# Minibinder design against the ribonuclease P protein from Chloroflexota

An arginine near the N terminus of the target, the ribonuclease P protein component from Chloroflexota, reaches into a cluster of acidic side chains on a 90-residue minibinder. It belongs to a strongly basic site that also has patches of nonpolar surface. All structures described here are computed models of the two proteins together, and every binding outcome is a prediction drawn from them, not a measurement.

Target sequence: MKRAYRLRTPEQYQRVRRDGRTWDAGMLMLNAAPNRRRISRCGFIVAKRLGGAVVRNRIRRRVREAVRLLYPQIAPGWDMVFIARSPALAEIAFPQLQALVQRLLQRAGVVQGAVSETPDKD

Starting binder: QNFVEDLEDFFIDMYYDLEIGESDMESALEDMKELLMVEFGVSEKIAEDFIKKLKKILEKAEKNGESLSEEEVDEVVELLKKVEEKRKKK

Modelled complex:
């Protein structure tokens, strides 16, 4: 994923938590907040309890790849943090992971033409 | 995959855990060292040199009492690029 499309500082992550809304799909959560840019940016958090560093990196890499493939469908102007909550994300079939990410993006209203659903948590 | 992309994202996630109290400096640095050595095949000597430099950056940022700036993240990224070059030579 291009560096311009990634959140790059802890403050950028904290702003999304502070100003954004949350959608929860069990294994994966999405925090999303509007930004004032012409592009959308993505960040990735993998809970420390999900495994050792190598396993957590595998989960992060798989989620990042799913988001990268879906990025063309994402409307501009969003900062997003994807939060992994289950070790199953390391092992589920990639099409299932991609479908999970797509469902979160649609619920959040960050896909072109999507209607935002009520967030699970602010 | 992309060495710098993976390690930059891992670093930011690690620092986030430090800020919210879900990790501590020693555990976080050991996680980063493990990733370098086990996932990316970086020698222990090269990994330890990187960890020493990273620790100094983090201690300076902690002393300033502010979250990491983009300049500090870029400094870490430049260190990672040098580790990647050294890894390719071995």
């Amino acid at each position: 994923m291009k560096r311009a499309y990634r959140l790059r500082t802890p403050e950028q992550y904290q702003r999304v938590r502070r100003d954004g809304r949350t959608w929860d799909a069990g294994m994966l959560m999405l925090n999303a907040a509007p930004n004032r840019r012409r592009i959308s940016r993505c960040g990735f958090i993998v809970a420390k309890r999900l495994g050792g560093a190598v396993v957590r990196n595998r989960i992060r890499r798989r989620v990042r790849e799913a988001v990268r493939l879906l990025y063309p469908q994402i409307a501009p102007g969003w900062d997003m943090v994807f939060i992994a909550r289950s070790p199953a994300l390391a092992e589920i079939a990639f099409p299932q992971l991609q479908a999970l990410v797509q469902r979160l993006l649609q619920r959040a209203g960050v896909v072109q033409g999507a209607v935002s659903e009520t967030p699970d948590k602010d | 995959q992309n060495f710098v992309e993976d390690l930059e994202d891992f670093f930011i996630d690690m620092y986030y855990d430090l800020e919210i109290g879900e990790s501590d400096m020693e555990s976080a640095l050991e996680d980063m060292k493990e990733l370098l050595m086990v996932e990316f095949g970086v020698s222990e000597k090269i990994a330890e040199d990187f960890i020493k430099k990273l620790k100094k950056i983090l201690e300076k940022a902690e002393k300033n009492g502010e979250s990491l700036s983009e300049e500090e993240v870029d400094e870490v990224v430049e260190l990672l690029k040098k580790v990647e070059e050294k890894r390719k030579k071995k």

The binder's helix 1 lies across that arginine, R6, and the target's P10, Y13, I45, R60 and R64. Helix 2 meets the target between K48 and R61, while helix 4 sits beside target R3, R8 and T9. Each trial makes one or more substitutions in the template, meaning the best binder so far, and is compared with it.

## Trial 1: E8D

E8D is predicted to destabilize the complex greatly. Binder E8, on helix 1, forms salt bridges with target R3, R6 and R8, whereas aspartate keeps only the one to R6. Nearby, binder E5 also loses its polar contacts with R6. The charge is unchanged, so the likely problem is reach, aspartate being one methylene shorter.

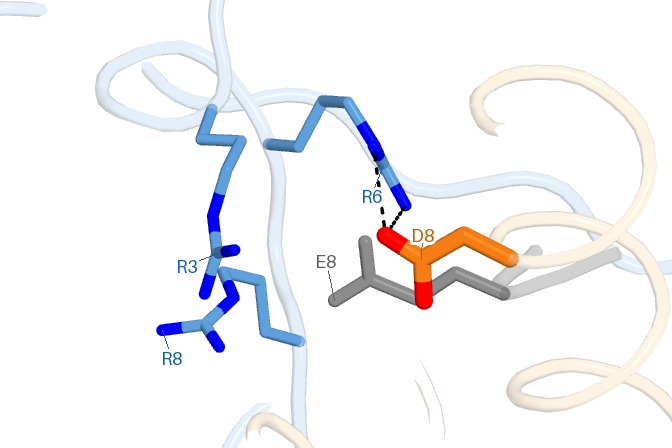
E8D beside target R3, R6 and R8, with the old side chain in gray, the new one in orange and target residues in blue. Here and below, any dashes link polar atoms that lie close in one sampled model; a bond that most other predictions lack is treated as absent in the text.

## Trial 2: E5L+E22D

With E5L+E22D, predicted affinity is about the same, and the template is kept. On helix 1, leucine still rests against target R6 and R64 but gives up the glutamate's salt bridges to them and its hydrogen bonds to target M1 and R6. Binder loop residue 22 only grazes target K48 in either form. The polar contacts of E5 appear dispensable.

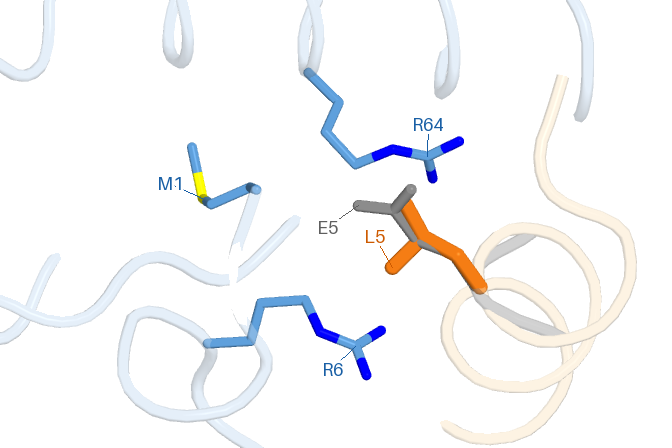
E5L with target M1, R6 and R64.

## Trial 3: Y15F

Y15F leaves predicted affinity essentially unchanged and is not adopted. Either ring at this helix 1 position lies against target P10, which suggests that the tyrosine hydroxyl adds little to this nonpolar contact.

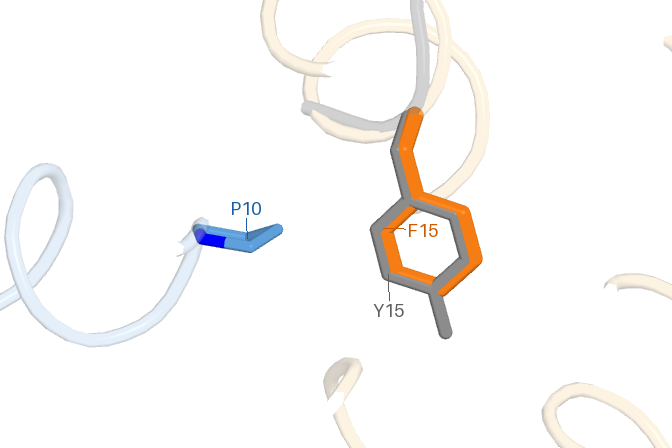
Y15F next to target P10.

## Trial 4: D9W+D13F

The pair D9W+D13F is predicted to neither stabilize nor destabilize the complex, so the template stands. On helix 1, D9 forms salt bridges with target R6 and R64, while D13 pairs with target R60 and hydrogen-bonds to the backbone of V46. The aromatic replacements exchange these bonds for packing: W9 against target R6, C42, F44, R60 and R64, and F13 against I45, V46 and R60. The added surface may make up for the lost polar bonds.

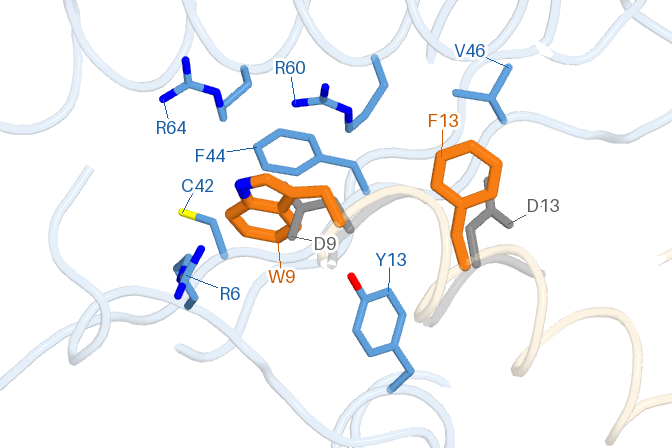
D9W+D13F among target R6, Y13, C42, F44, V46, R60 and R64.

## Trial 5: E70N

Predicted affinity decreases with E70N. The glutamate on binder helix 4 leans on target T9, which the shorter asparagine hardly reaches. Both the looser contact and the removal of a negative charge near a basic surface may contribute.

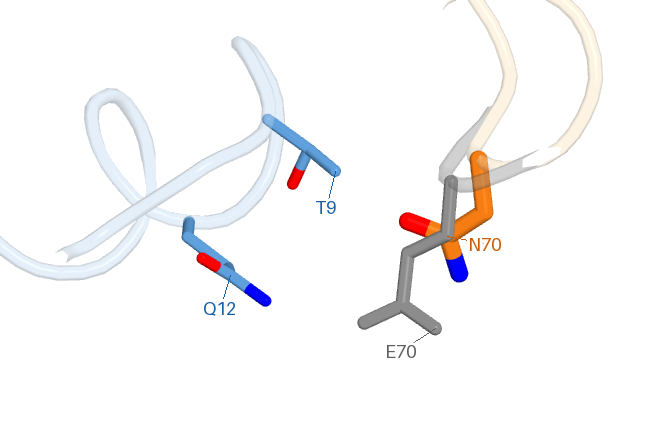
E70N near target T9 and Q12.

## Trial 6: S23L

S23L is predicted to destabilize the complex. In the loop after binder helix 1, serine and leucine both touch target K48, so that contact alone does not explain the result. A nonpolar side chain may be a poorer neighbor for the lysine's charged tip. Farther away, binder E5 loses contacts with target R6 and R64.

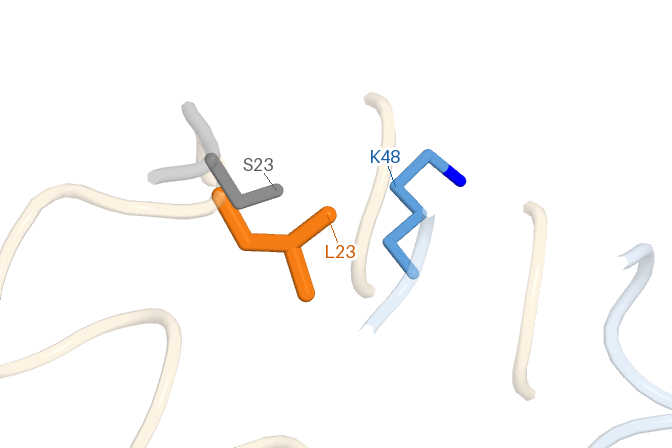
S23L beside target K48.

## Trial 7: L35W

L35W brings a large decrease in predicted affinity. Binder L35, on helix 2, nestles against target A53, V54 and N57. The tryptophan variant cannot be placed reliably on the target, so its contacts are unknown. A plausible reading is that the indole is too bulky for this spot between the two helices.

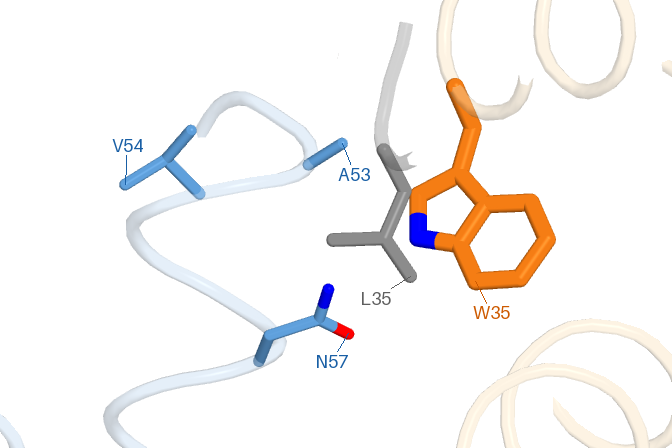
L35W with target A53, V54 and N57.

## Trial 8: E39Q

With E39Q, predicted affinity decreases. The glutamate on binder helix 2 contacts target V54 and forms a salt bridge with R61. Glutamine loses both and hydrogen-bonds to target N57 instead. Since the two side chains are nearly the same size, the charge is probably what matters.

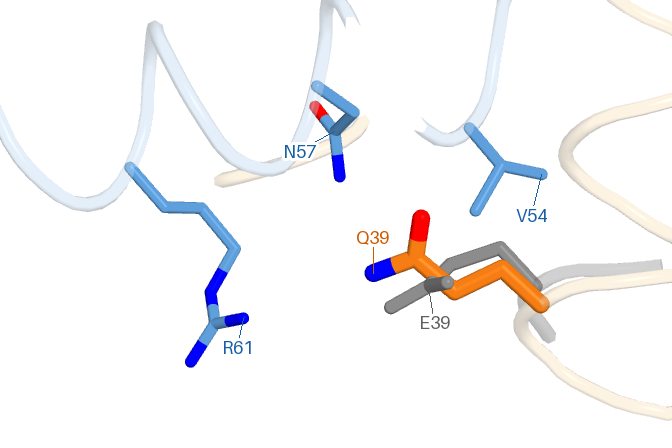
E39Q alongside target V54, N57 and R61.

## Trial 9: L18R

L18R makes no appreciable difference to predicted affinity and is not carried forward. Neither leucine nor arginine at this helix 1 position keeps up a contact with the target, which fits the neutral result.

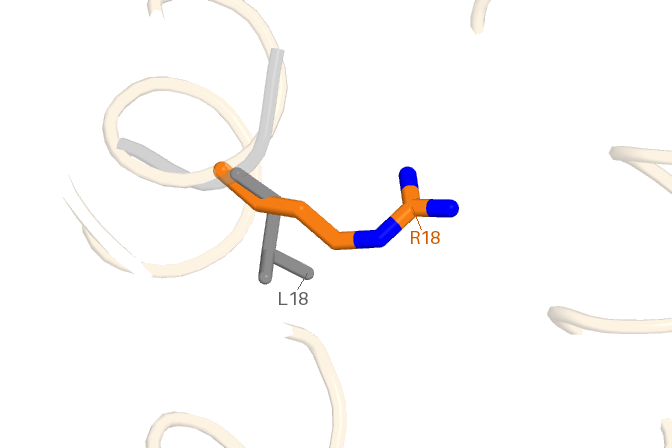
L18R, with no target residue near enough to be drawn.

## Trial 10: L35A

L35A is predicted to destabilize the complex severely. Alanine on binder helix 2 loses the leucine's packing with target A53 and V54 and only brushes N57. With both a smaller and a larger residue faring far worse, this patch seems to need a nonpolar side chain of about leucine's size.

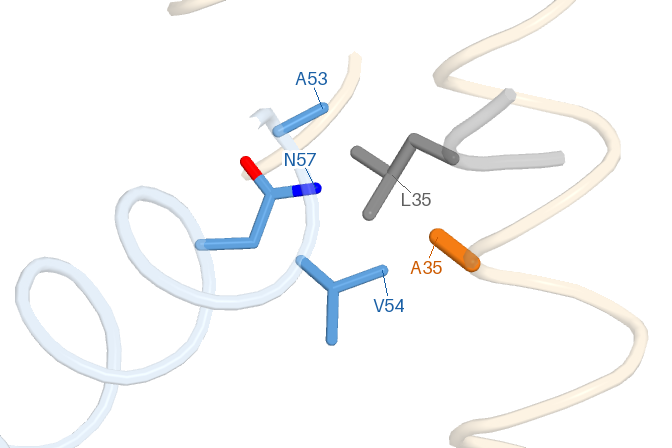
L35A facing target A53, V54 and N57.

## Trial 11: E8D+D31L

Predicted affinity decreases sharply for E8D+D31L. In the template, binder E8 pairs with target R3, R6 and R8, while D31 on helix 2 forms salt bridges with target K48 and R56 and touches A53. The variant has no dependable modeled position on the target. Leucine cannot form those salt bridges, but E8D is already very costly alone, so the share due to D31L is unknown.

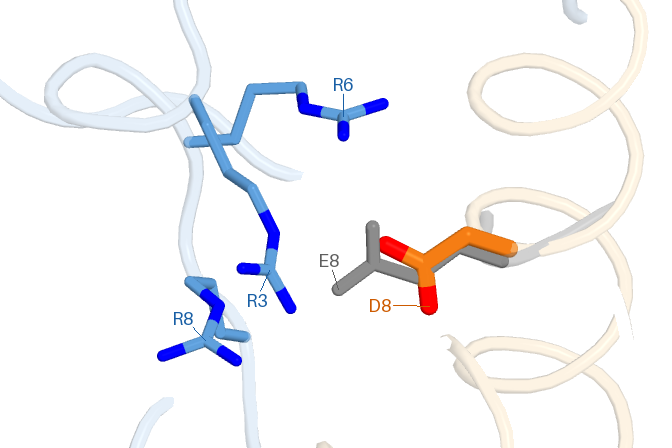
E8D with target R3, R6 and R8, the variant being superimposed on the template's pose.

## Trial 12: D9E+I12V

For D9E+I12V, predicted affinity holds steady, and the template remains. On binder helix 1, E9 preserves the salt bridges to target R6 and R64. V12 keeps the isoleucine's contact with target Y13 and also meets R8 and T9. Both substitutions conserve side-chain chemistry, which may be why the pair is tolerated.

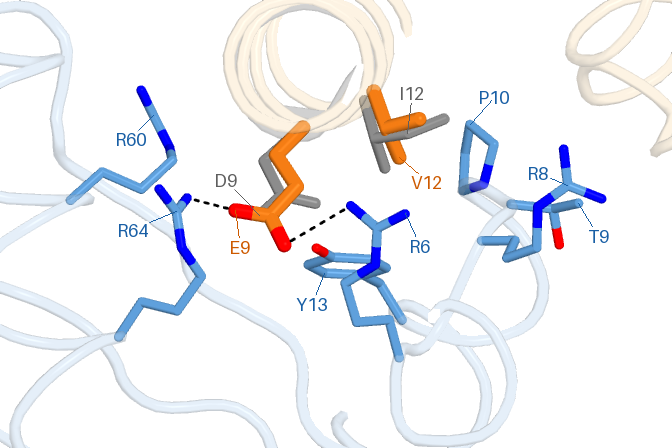
D9E+I12V amid target R6, R8, T9, P10, Y13, R60 and R64.

## Trial 13: D13F

On its own, D13F is predicted to destabilize the complex. The ring lies against target I45, V46 and R60, but cannot reproduce the aspartate's salt bridge to R60 or its hydrogen bond to the V46 backbone. The same substitution is neutral alongside D9W in trial 4, which suggests that the tryptophan's broad packing offsets a real cost at binder position 13.

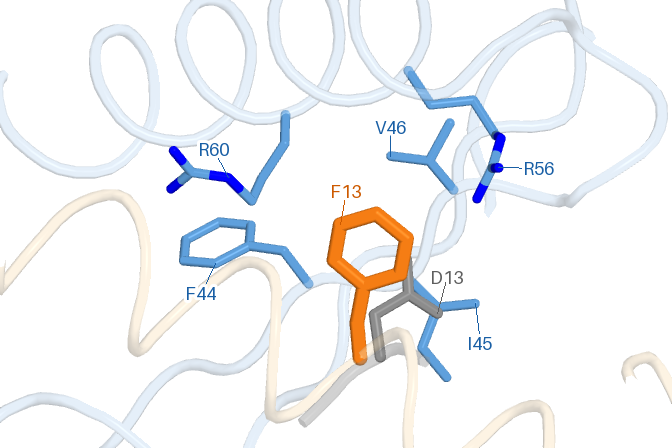
D13F with target F44, I45, V46, R56 and R60.

## Trial 14: S27Y

S27Y causes a steep decrease in predicted affinity. The serine on binder helix 2 hydrogen-bonds to target K48, whereas tyrosine merely lies against it. K48 picks up a hydrogen bond with binder S23 but loses its salt bridge to binder D31. The large ring probably disturbs the polar arrangement that holds the lysine.

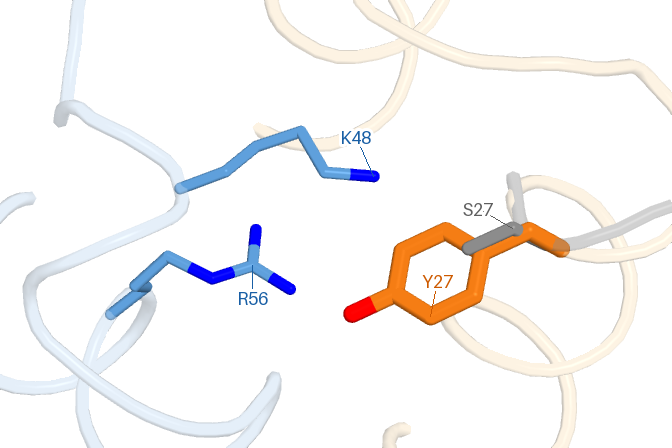
S27Y near target K48 and R56.

## Trial 15: E5I+E66F

E5I+E66F is predicted to stabilize the complex, and this variant becomes the template. On helix 1, I5 keeps the packing against target R6 and R64 while shedding the glutamate's hydrogen bonds and salt bridges. In the loop before helix 4, E66 has no lasting target contact, and F66 just skims target Q14. Binder I12, Y16 and E19 gain packing with target P10, R17 and Q14, respectively, while binder E70 slips off T9. Closer seating of helix 1 may explain the gain, but this trial cannot assign it to either substitution.

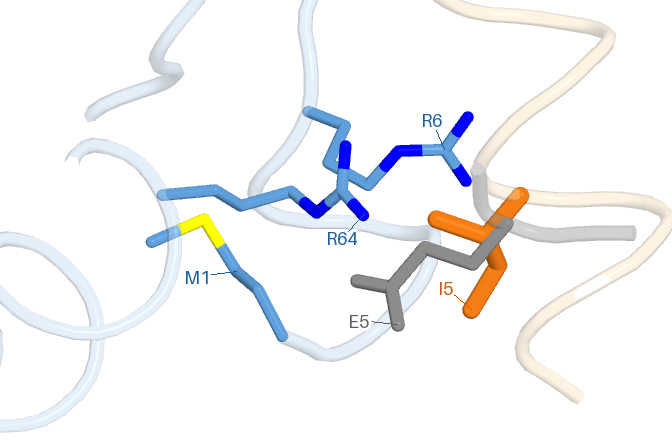
E5I beside target M1, R6 and R64.

## Trial 16: Y15V

Predicted affinity increases with Y15V, which joins E5I+E66F in the template. Valine on helix 1 contacts target P10, as tyrosine does, so the contacts offer no clear explanation. Given that phenylalanine is neutral in trial 3, one possibility is that a compact side chain fits against the proline more easily than an aromatic ring.

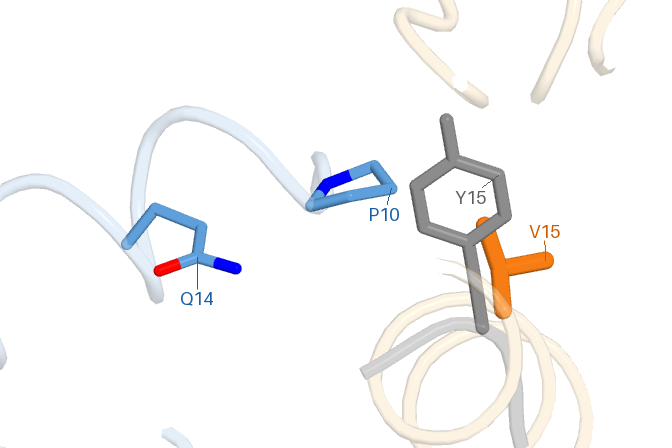
Y15V with target P10 and Q14.

## Trial 17: I5E

The reversion I5E has little effect on predicted affinity, and the template keeps I5. Isoleucine here touches only target R64. Glutamate restores the hydrogen bonds to target M1 and R6 and the salt bridges to R6 and R64, with no net benefit. This hints that E66F contributes to the gain in trial 15, although it is not tried alone on the starting binder.

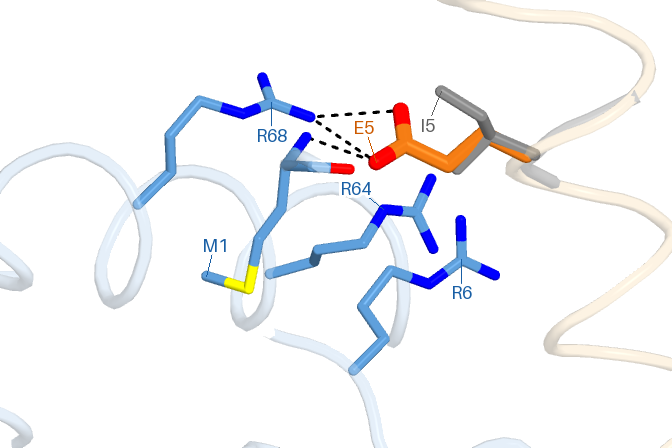
I5E among target M1, R6, R64 and R68.

## Trial 18: Y16H

Y16H is predicted to leave the complex about as stable as before, so Y16 stays. The tyrosine on binder helix 1 lies against target Y13, Q14 and I45. Histidine retains the I45 contact and adds a hydrogen bond to target R17, which may balance the packing lost with the smaller ring.

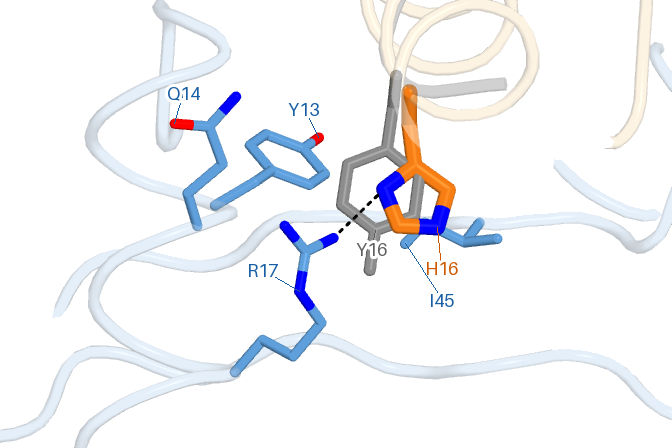
Y16H next to target Y13, Q14, R17 and I45.

## Trial 19: E19M

With E19M, predicted affinity increases, and the substitution enters the template. The glutamate near the end of binder helix 1 touches and hydrogen-bonds to target Q14. Methionine gives up that bond but extends across target P10, E11 and Q14. A flexible nonpolar chain probably covers this patch better, and it removes a negative charge near the acidic E11. Meanwhile, target R8 trades its salt bridge with binder E8 for one with binder E70.

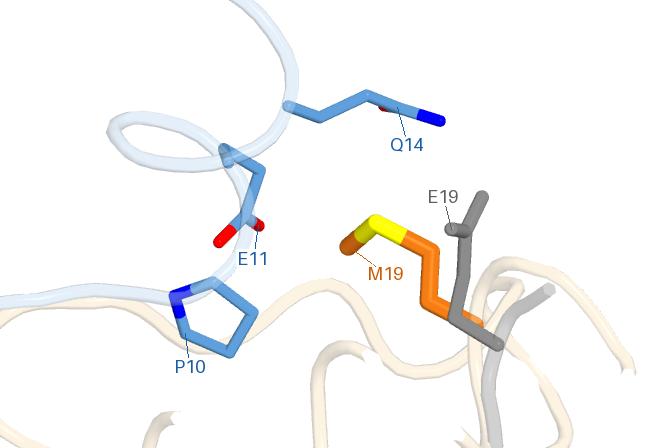
E19M against target P10, E11 and Q14.

## The final design

The best design overall carries E5I+Y15V+E19M+E66F. Its predicted affinity is far higher than that of the starting binder, and its interface is modeled with confidence.

Final binder: QNFVIDLEDFFIDMVYDLMIGESDMESALEDMKELLMVEFGVSEKIAEDFIKKLKKILEKAEKNGFSLSEEEVDEVVELLKKVEEKRKKK

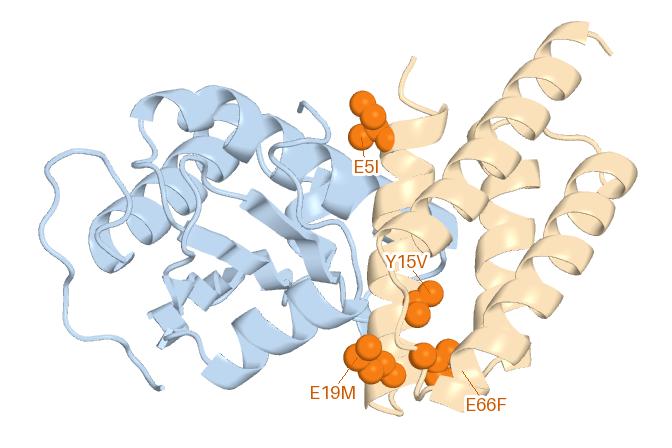
The whole final complex, with the target in pale blue, the binder in pale orange and the side chains that differ from the start as orange spheres.

## What this target wants from a binder

The predictions favor acidic side chains placed within reach of the target's basic residues. On the binder, that means glutamate at position 8 for target R3 and R6, aspartate at 13 for R60 and the V46 backbone, glutamate at 39 for R61, and glutamate at 70 beside R8 and T9. Binder D6, D9, D31 and D74 also form salt bridges, though none is varied alone. Around target K48, small polar serines are favored at binder positions 23 and 27.

On the nonpolar patches, the models prefer side chains of moderate size: leucine at binder position 35 against target A53 and V54, and valine at 15 and methionine at 19 around target P10. Phenylalanine at 66 may help, despite little direct contact. Binder positions 5, 9, 12, 16, 18 and 22 appear tolerant of the alternatives tried, some of them only in pairs.

The predictions argue against shortening binder E8, removing the charge from D13, E39 or E70 in isolation, putting bulky residues beside target K48, and making binder L35 much larger or smaller.